Nanobody variants against a GYD domain-containing protein

The target is a GYD domain-containing protein from Alphaproteobacteria.

Target sequence: MATANYWLSFMVATERSAAKGVESLRRQSIYAAVQVFDSGYWDETTSFILFEADDDIDVVGKAVVAGLDSDLDLLILRKVSSASARYWGKVTQPTSLGGYVANIARLR

Starting nanobody: EVQLVESGGGLVQPGRSLTLSCAASGFSIDNLSTGWYRQAPGKQRELVAAIFVEATRYADSVKGRFTISRDNAKNSIYLQMNSLRPEDTALYYCAASSFLAGVTYWGQGTQVTVSS

Folding the sequences together gives this model.
Amino acid sequence: MATANYWLSFMVATERSAAKGVESLRRQSIYAAVQVFDSGYWDETTSFILFEADDDIDVVGKAVVAGLDSDLDLLILRKVSSASARYWGKVTQPTSLGGYVANIARLR
Amino acid sequence: EVQLVESGGGLVQPGRSLTLSCAASGFSIDNLSTGWYRQAPGKQRELVAAIFVEATRYADSVKGRFTISRDNAKNSIYLQMNSLRPEDTALYYCAASSFLAGVTYWGQGTQVTVSS
């Protein structure tokens, strides 16, 4: 199975989600997904994780957002070794984001 | 009390199948990464498969033959092992990792032996 290096950055809102639960559980779900792909990851800054995962960015993206609420939370995911990126959730300035991150597209 | 209890191991012939089960008690596996590890005599413990929601990872040596699954309602994790080979012989451990608790929970293991 081919792998690639990624970074992700996220914001998990403090509000409770009726479907996905409280902030701490939604935040934990990001790490649970990363841990499936990588038993060692780098997260020494807040809300940012470097990790290795499946080369298919859409597979990785679906996993890392699965426990989040698209009305409350957001996440940006980028493959370090290629110009592939995805955004998801409550992103209010996607055109501005696209000016800085090449080949970023909304995660379906 | 927090526990993971594996079952379903045994002695089987090469080419046969086994299903391992792992029941978690004292905590919910929701929002935790879970998986199976194995350790053969004289070798280091290695990841066999991991799962969170629909995301899965497999060791290269088992890909296409083993399938991990999980049933959150039963608080249980499963490993379907098909086309077993002698090199699959090992003690198989269930594991669950909690970022919030900063700990990985381990079961005591179930032995799988593949021999003619």

All structures and effects described here come from comparing computed models, and none has been measured.

1. Ile51Leu/Phe52Leu/Val53Leu is predicted to be strongly affinity-reducing relative to the starting nanobody, the first parent. All three positions are in CDR2 (numbering is sequential along each chain). In the parent, Phe52 lies against Ser29, Ala32 and Ala33 of a target helix, Val53 meets target Ala66, and Ile51 just grazes target Val36. The mutant cannot be placed reliably on the target. Leucine keeps all three sites hydrophobic, so shape may be the problem, though no single mutation can be blamed.

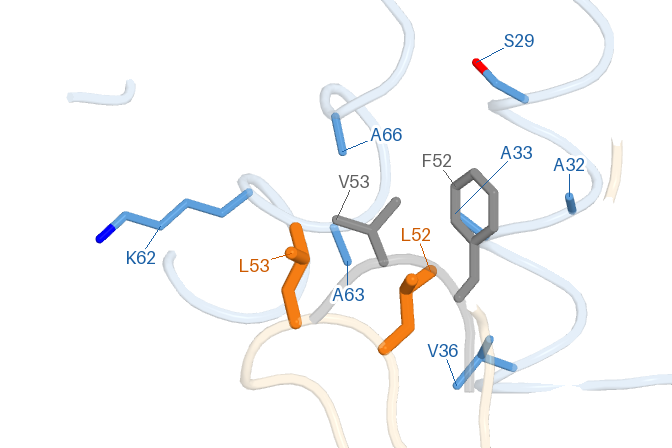
Phe52Leu and Val53Leu, with old side chains in gray, new ones in orange, and target residues including Ser29, Ala32, Ala33 and Ala66 in blue. In every panel, a dashed line is a polar contact in that particular model; some don't hold up in repeat predictions, and the text doesn't count them.

2. Predicted binding after Asn31Ile/Ala55Met/Arg57Met is sharply reduced. The parent's Asn31, in CDR1, hydrogen-bonds through its backbone to target Gln28. In CDR2, Ala55 and Arg57 cover target Val36 and Phe37, and Arg57 also bonds to the Phe37 backbone. No dependable pose emerges for the mutant. Methionine cannot replace arginine's side-chain hydrogen bond and might crowd position 55, but these effects are not separated here.

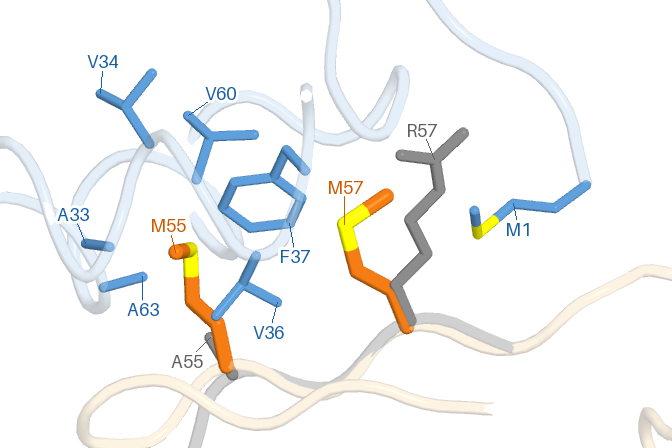
Arg57Met and Ala55Met laid onto the parent's pose, near target Val36, Phe37 and Ala63.

3. The binder bearing Ser33Asp/Val53Pro/Ser98Leu is expected to stick far worse than the parent. Ser33 in CDR1 normally rests on target Ala32 and Val53 on target Ala66, while Ser98 in CDR3 only brushes target Gln28. The mutant's placement is too uncertain to read new contacts from. A charge pressed against an alanine methyl group could be costly, as could a proline restricting the CDR2 backbone.

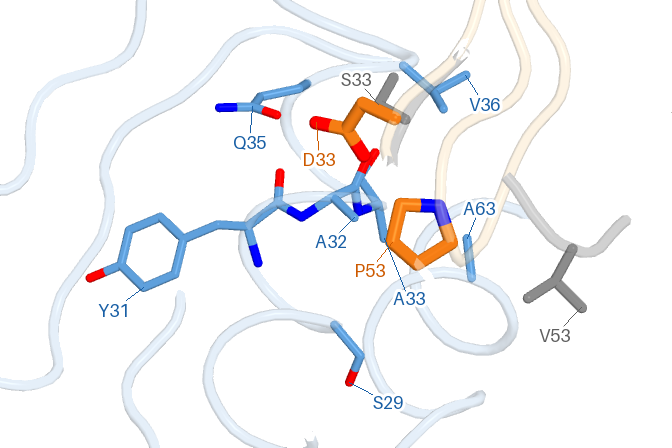
Ser33Asp and Val53Pro overlaid on the parent's pose, with target Ala32, Val36 and Ala63.

4. With Arg57Trp, the modelled binder engages the target much less readily. This mutation alone is enough to leave it without a convincing pose. Arginine offers a flexible hydrocarbon stem to target Val36 and Phe37 and a polar tip to the Phe37 backbone. Tryptophan has plenty of hydrophobic surface, but its rigid ring probably cannot follow the same path.

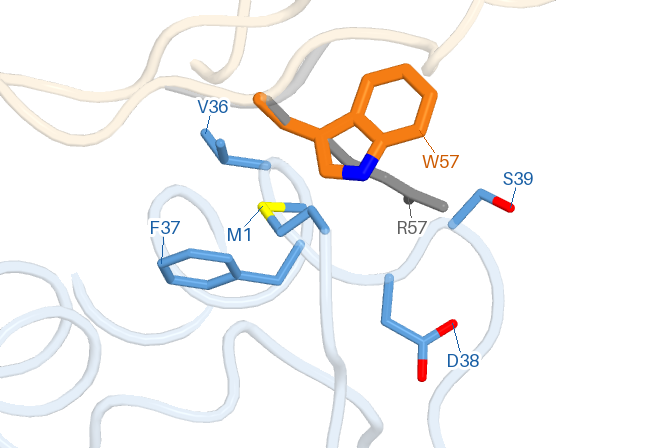
Arg57Trp placed on the parent's pose, beside target Val36, Phe37 and Asp38.

5. Ala101Leu on the binder leaves predicted binding about flat against the parent. Neither residue at this CDR3 position keeps up a contact with the target, so the extra hydrophobic bulk apparently has nothing to work on. The mutation is not carried forward.

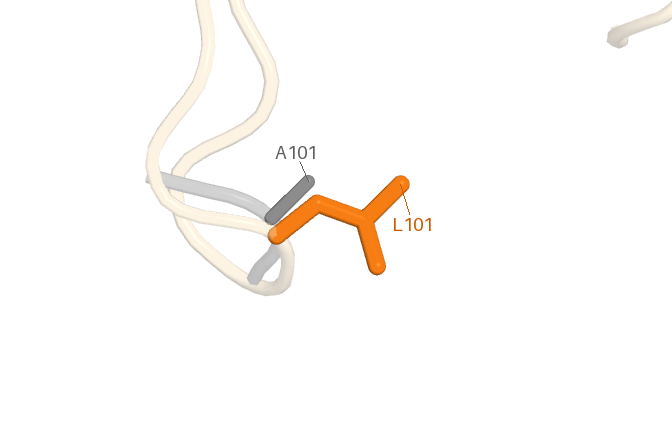
Ala101Leu, with no target residue close enough to draw.

6. Engineered into the parent, Ser33Met/Leu100Phe greatly loosens computed binding. Leu100 in CDR3 sits against target Ser24 and Gln28 and makes a backbone hydrogen bond to that glutamine, while Ser33 faces target Ala32. Both replacements add bulk where the surfaces already meet, and the mutant has no well-defined docking. Crowding at either site is a reasonable guess.

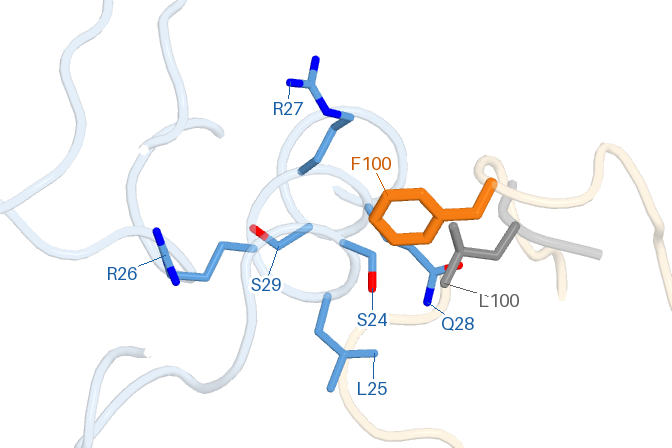
Leu100Phe superimposed on the parent's pose, near target Ser24, Leu25 and Gln28.

7. Leu32Thr/Phe52Val/Phe99Gln comes out as heavily affinity-reducing in the prediction. The parent's Leu32, in CDR1, only skims target Gln28 and Ala32, but Phe52 covers the helix around Ala32, and Phe99 in CDR3 leans on target Tyr31. The mutant finds no clear binding position. Losing two aromatic contacts at once could explain that, although the threonine may also disturb CDR1.

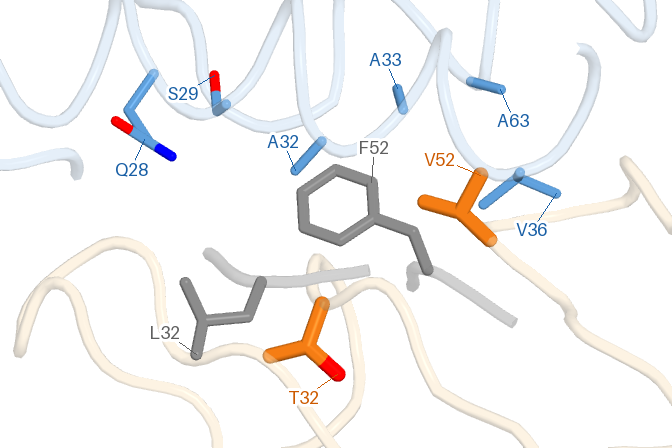
Phe52Val and Leu32Thr, with target Gln28, Ser29, Ala32 and Ala33.

8. Binding after Asn31Ala/Phe52Leu is predicted to be reduced. The parent's bond from position 31 to target Gln28 uses the binder's backbone, so alanine could in principle keep it, whereas leucine removes the flat ring lying over target Ala32 and Ala33. That casts suspicion on position 52, but the mutant's pose is too unreliable to confirm it.

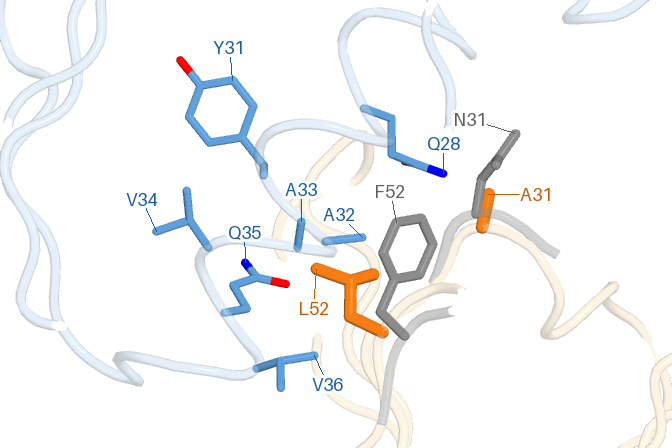
Phe52Leu and Asn31Ala laid onto the parent's pose, with target Gln28, Ala32, Ala33 and Val36.

9. The binder bearing Asp30Val is expected to stick about as well as the parent. This CDR1 position has no lasting target contact before or after, which is presumably why trading a negative charge for a hydrophobic group matters so little. Asp30 stays.

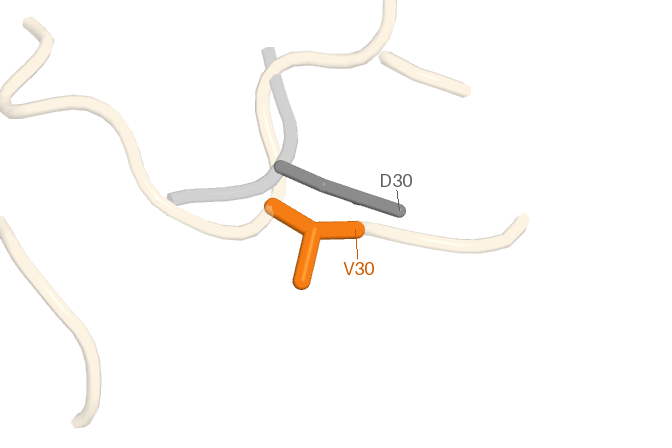
Asp30Val, with no target residue within drawing range.

10. Carrying Phe52Leu, the binder is predicted to bind much less readily. The packing against target Ser29, Ala32 and Ala33 gives way to an uncertain pose. Those small side chains probably form a shallow surface that a ring covers better than a branched chain does. This mutation could account for mutants 1 and 8, though the contacts do not explain why mutant 8 loses less.

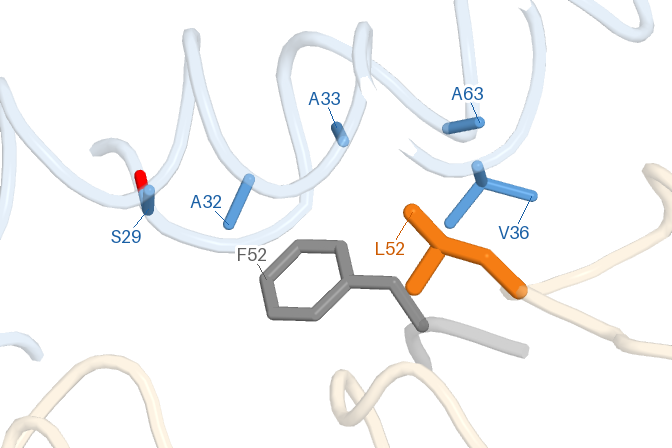
Phe52Leu opposite target Ser29, Ala32, Ala33 and Val36.

11. Asn31Tyr/Ser33Ala/Ser97Lys on the binder moves predicted binding up, and this mutant becomes the parent. Position 31 gives up its backbone bond to target Gln28, but the tyrosine hydrogen-bonds to the backbone of Lys20 in a target loop and lies against target Leu25. Ala33 keeps the contact with target Ala32, now between two nonpolar side chains. Lys97 in CDR3, like the serine before it, hardly reaches target Gln35. The tyrosine's new contacts are the most visible explanation, but the gain belongs to the three mutations together.

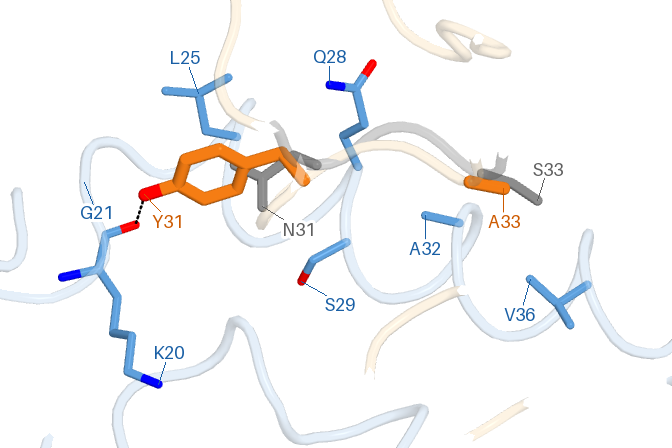
Asn31Tyr and Ser33Ala, with target Lys20, Leu25, Gln28 and Ala32.

12. Introduced into the new parent, Phe52Tyr/Ala55Ile loosens modelled binding. Tyr52 retains the ring's contacts, which in this parent are target Ser29, Ala32, Ala33 and Val36, and adds a hydrogen bond to the Ser29 backbone. Ile55 reaches target Val36 and Ala63 as well as Phe37, which Ala55 already touches. The interface looks richer, so the contacts do not explain the loss. Burying a hydroxyl or accommodating the isoleucine may cost more than it returns.

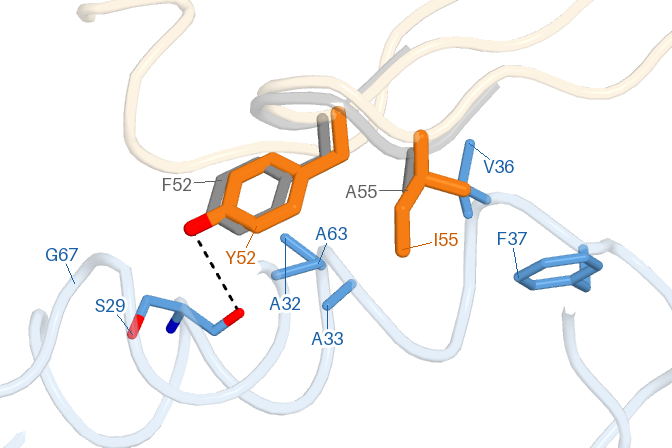
Phe52Tyr and Ala55Ile, with target Ser29, Val36, Phe37 and Ala63.

13. Ile51Ala/Phe52Val/Phe99Met is computed to be strongly affinity-reducing. In the parent, Ile51 is marginal to the interface, Phe52 covers the helix face, and Phe99 meets target Tyr31 while its backbone bonds to target Gln28. The mutant has no trustworthy pose. As in mutant 7, both rings are gone, and given mutant 10, losing the one at position 52 might suffice. The effect of Met99 itself remains unknown.

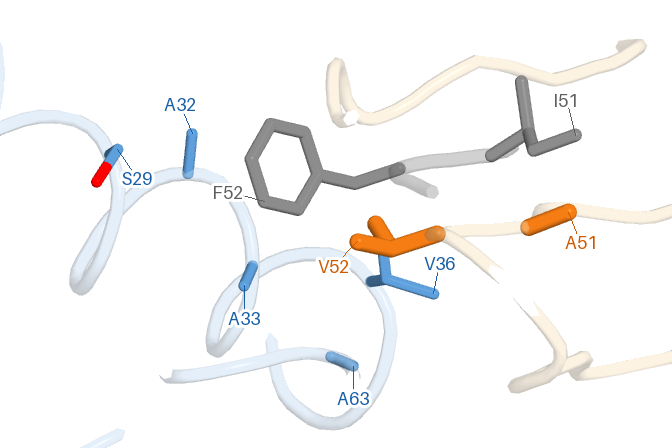
Phe52Val and Ile51Ala, near target Ser29, Ala32, Ala33 and Val36.

14. After Leu100Arg, predicted binding falls steeply. Leucine fits against target Ser24 and Gln28 with its backbone bonded to Gln28, whereas the arginine mutant cannot be docked with confidence. Although both target residues are polar, the site seems to suit a compact hydrophobic side chain, and a long charged one may be hard to fit or to keep hydrated.

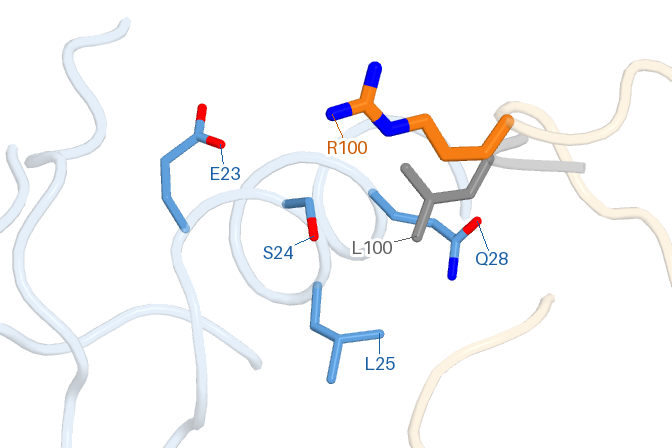
Leu100Arg beside target Glu23, Ser24, Leu25 and Gln28.

15. The binder bearing Phe99Tyr is predicted to stick better than the parent, and replaces it. Tyr99 preserves both the packing against target Tyr31 and the backbone bond to target Gln28. The added hydroxyl is the only chemical difference, yet no new contact accounts for the gain. It may simply suit a partly exposed, polar edge of the interface.

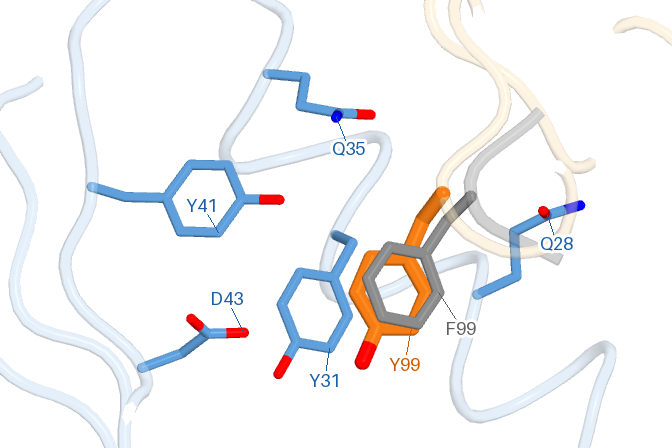
Phe99Tyr, with target Gln28, Tyr31, Gln35, Tyr41 and Asp43.

16. With Val53Ala/Glu54Thr, the binder is expected to bind more readily, and both mutations are kept. Ala53 only grazes target Ala66, where valine made fuller contact. Thr54 lightly touches target Lys62 and Ala63, whereas glutamate had no stable partner. Next door, the binder's Ala55 regains contact with target Val36. Smaller side chains may let CDR2 settle more comfortably, but neither mutation is tested alone.

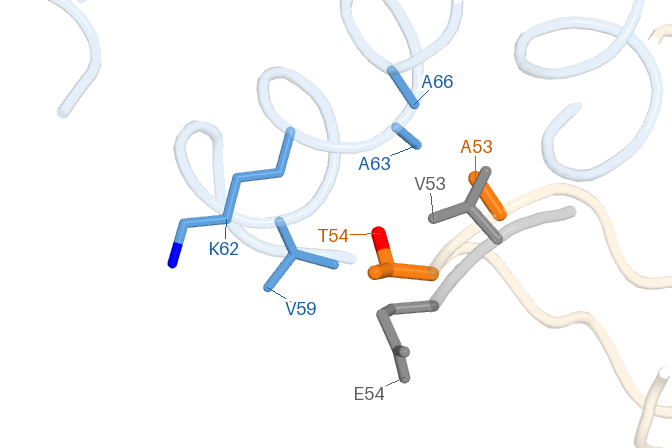
Val53Ala and Glu54Thr, facing target Lys62, Ala63 and Ala66.

The best design overall is mutant 16, which carries Asn31Tyr/Ser33Ala/Val53Ala/Glu54Thr/Ser97Lys/Phe99Tyr. Its predicted binding is far better than the starting nanobody's, with moderate confidence in the modelled interface.

Final sequence: EVQLVESGGGLVQPGRSLTLSCAASGFSIDYLATGWYRQAPGKQRELVAAIFATATRYADSVKGRFTISRDNAKNSIYLQMNSLRPEDTALYYCAAKSYLAGVTYWGQGTQVTVSS

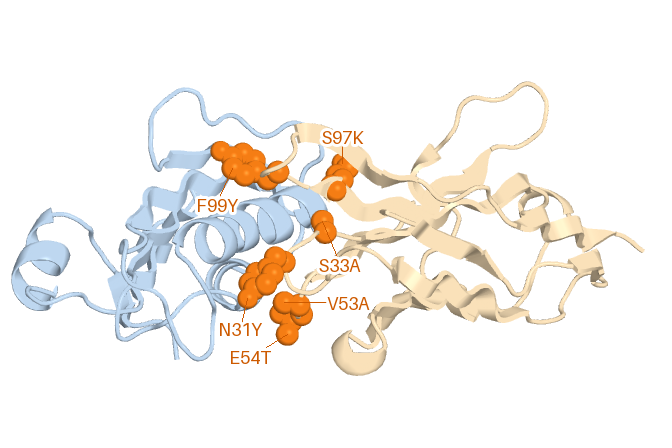
The whole final complex, with the target in pale blue, the binder in pale orange and side chains that differ from the start as orange spheres.

The predictions favor a binder that covers the target's helical surface from Ser24 to Phe37 with closely fitting side chains. The clearest evidence comes from single mutations. At binder position 52, phenylalanine is much preferred to leucine over target Ser29, Ala32 and Ala33. At 100, leucine is much preferred to arginine against target Ser24 and Gln28. At 57, arginine does far better than tryptophan, although the final model retains only its packing against target Val36. At 99, tyrosine improves on phenylalanine beside target Tyr31, and the backbones of Tyr99 and Leu100 both hold target Gln28.

Other preferences rest on combined mutations and are less certain. These are a tyrosine at binder position 31 reaching target Lys20 and Leu25, an alanine at 33 facing target Ala32, a lysine at 97 that ends up against target Gln35, and small residues at 53 and 54. The binder's Ala50 and Ala55 complete the packing around target Val36.

The models argue against removing the ring at 52 or putting a long charged side chain at 100. Extra bulk at 33 or 55 also deserves caution, since it appears only in combinations that lose predicted affinity. Adding hydrophobic side chains at 30 or 101, which have no consistent target contact, brings no predicted benefit.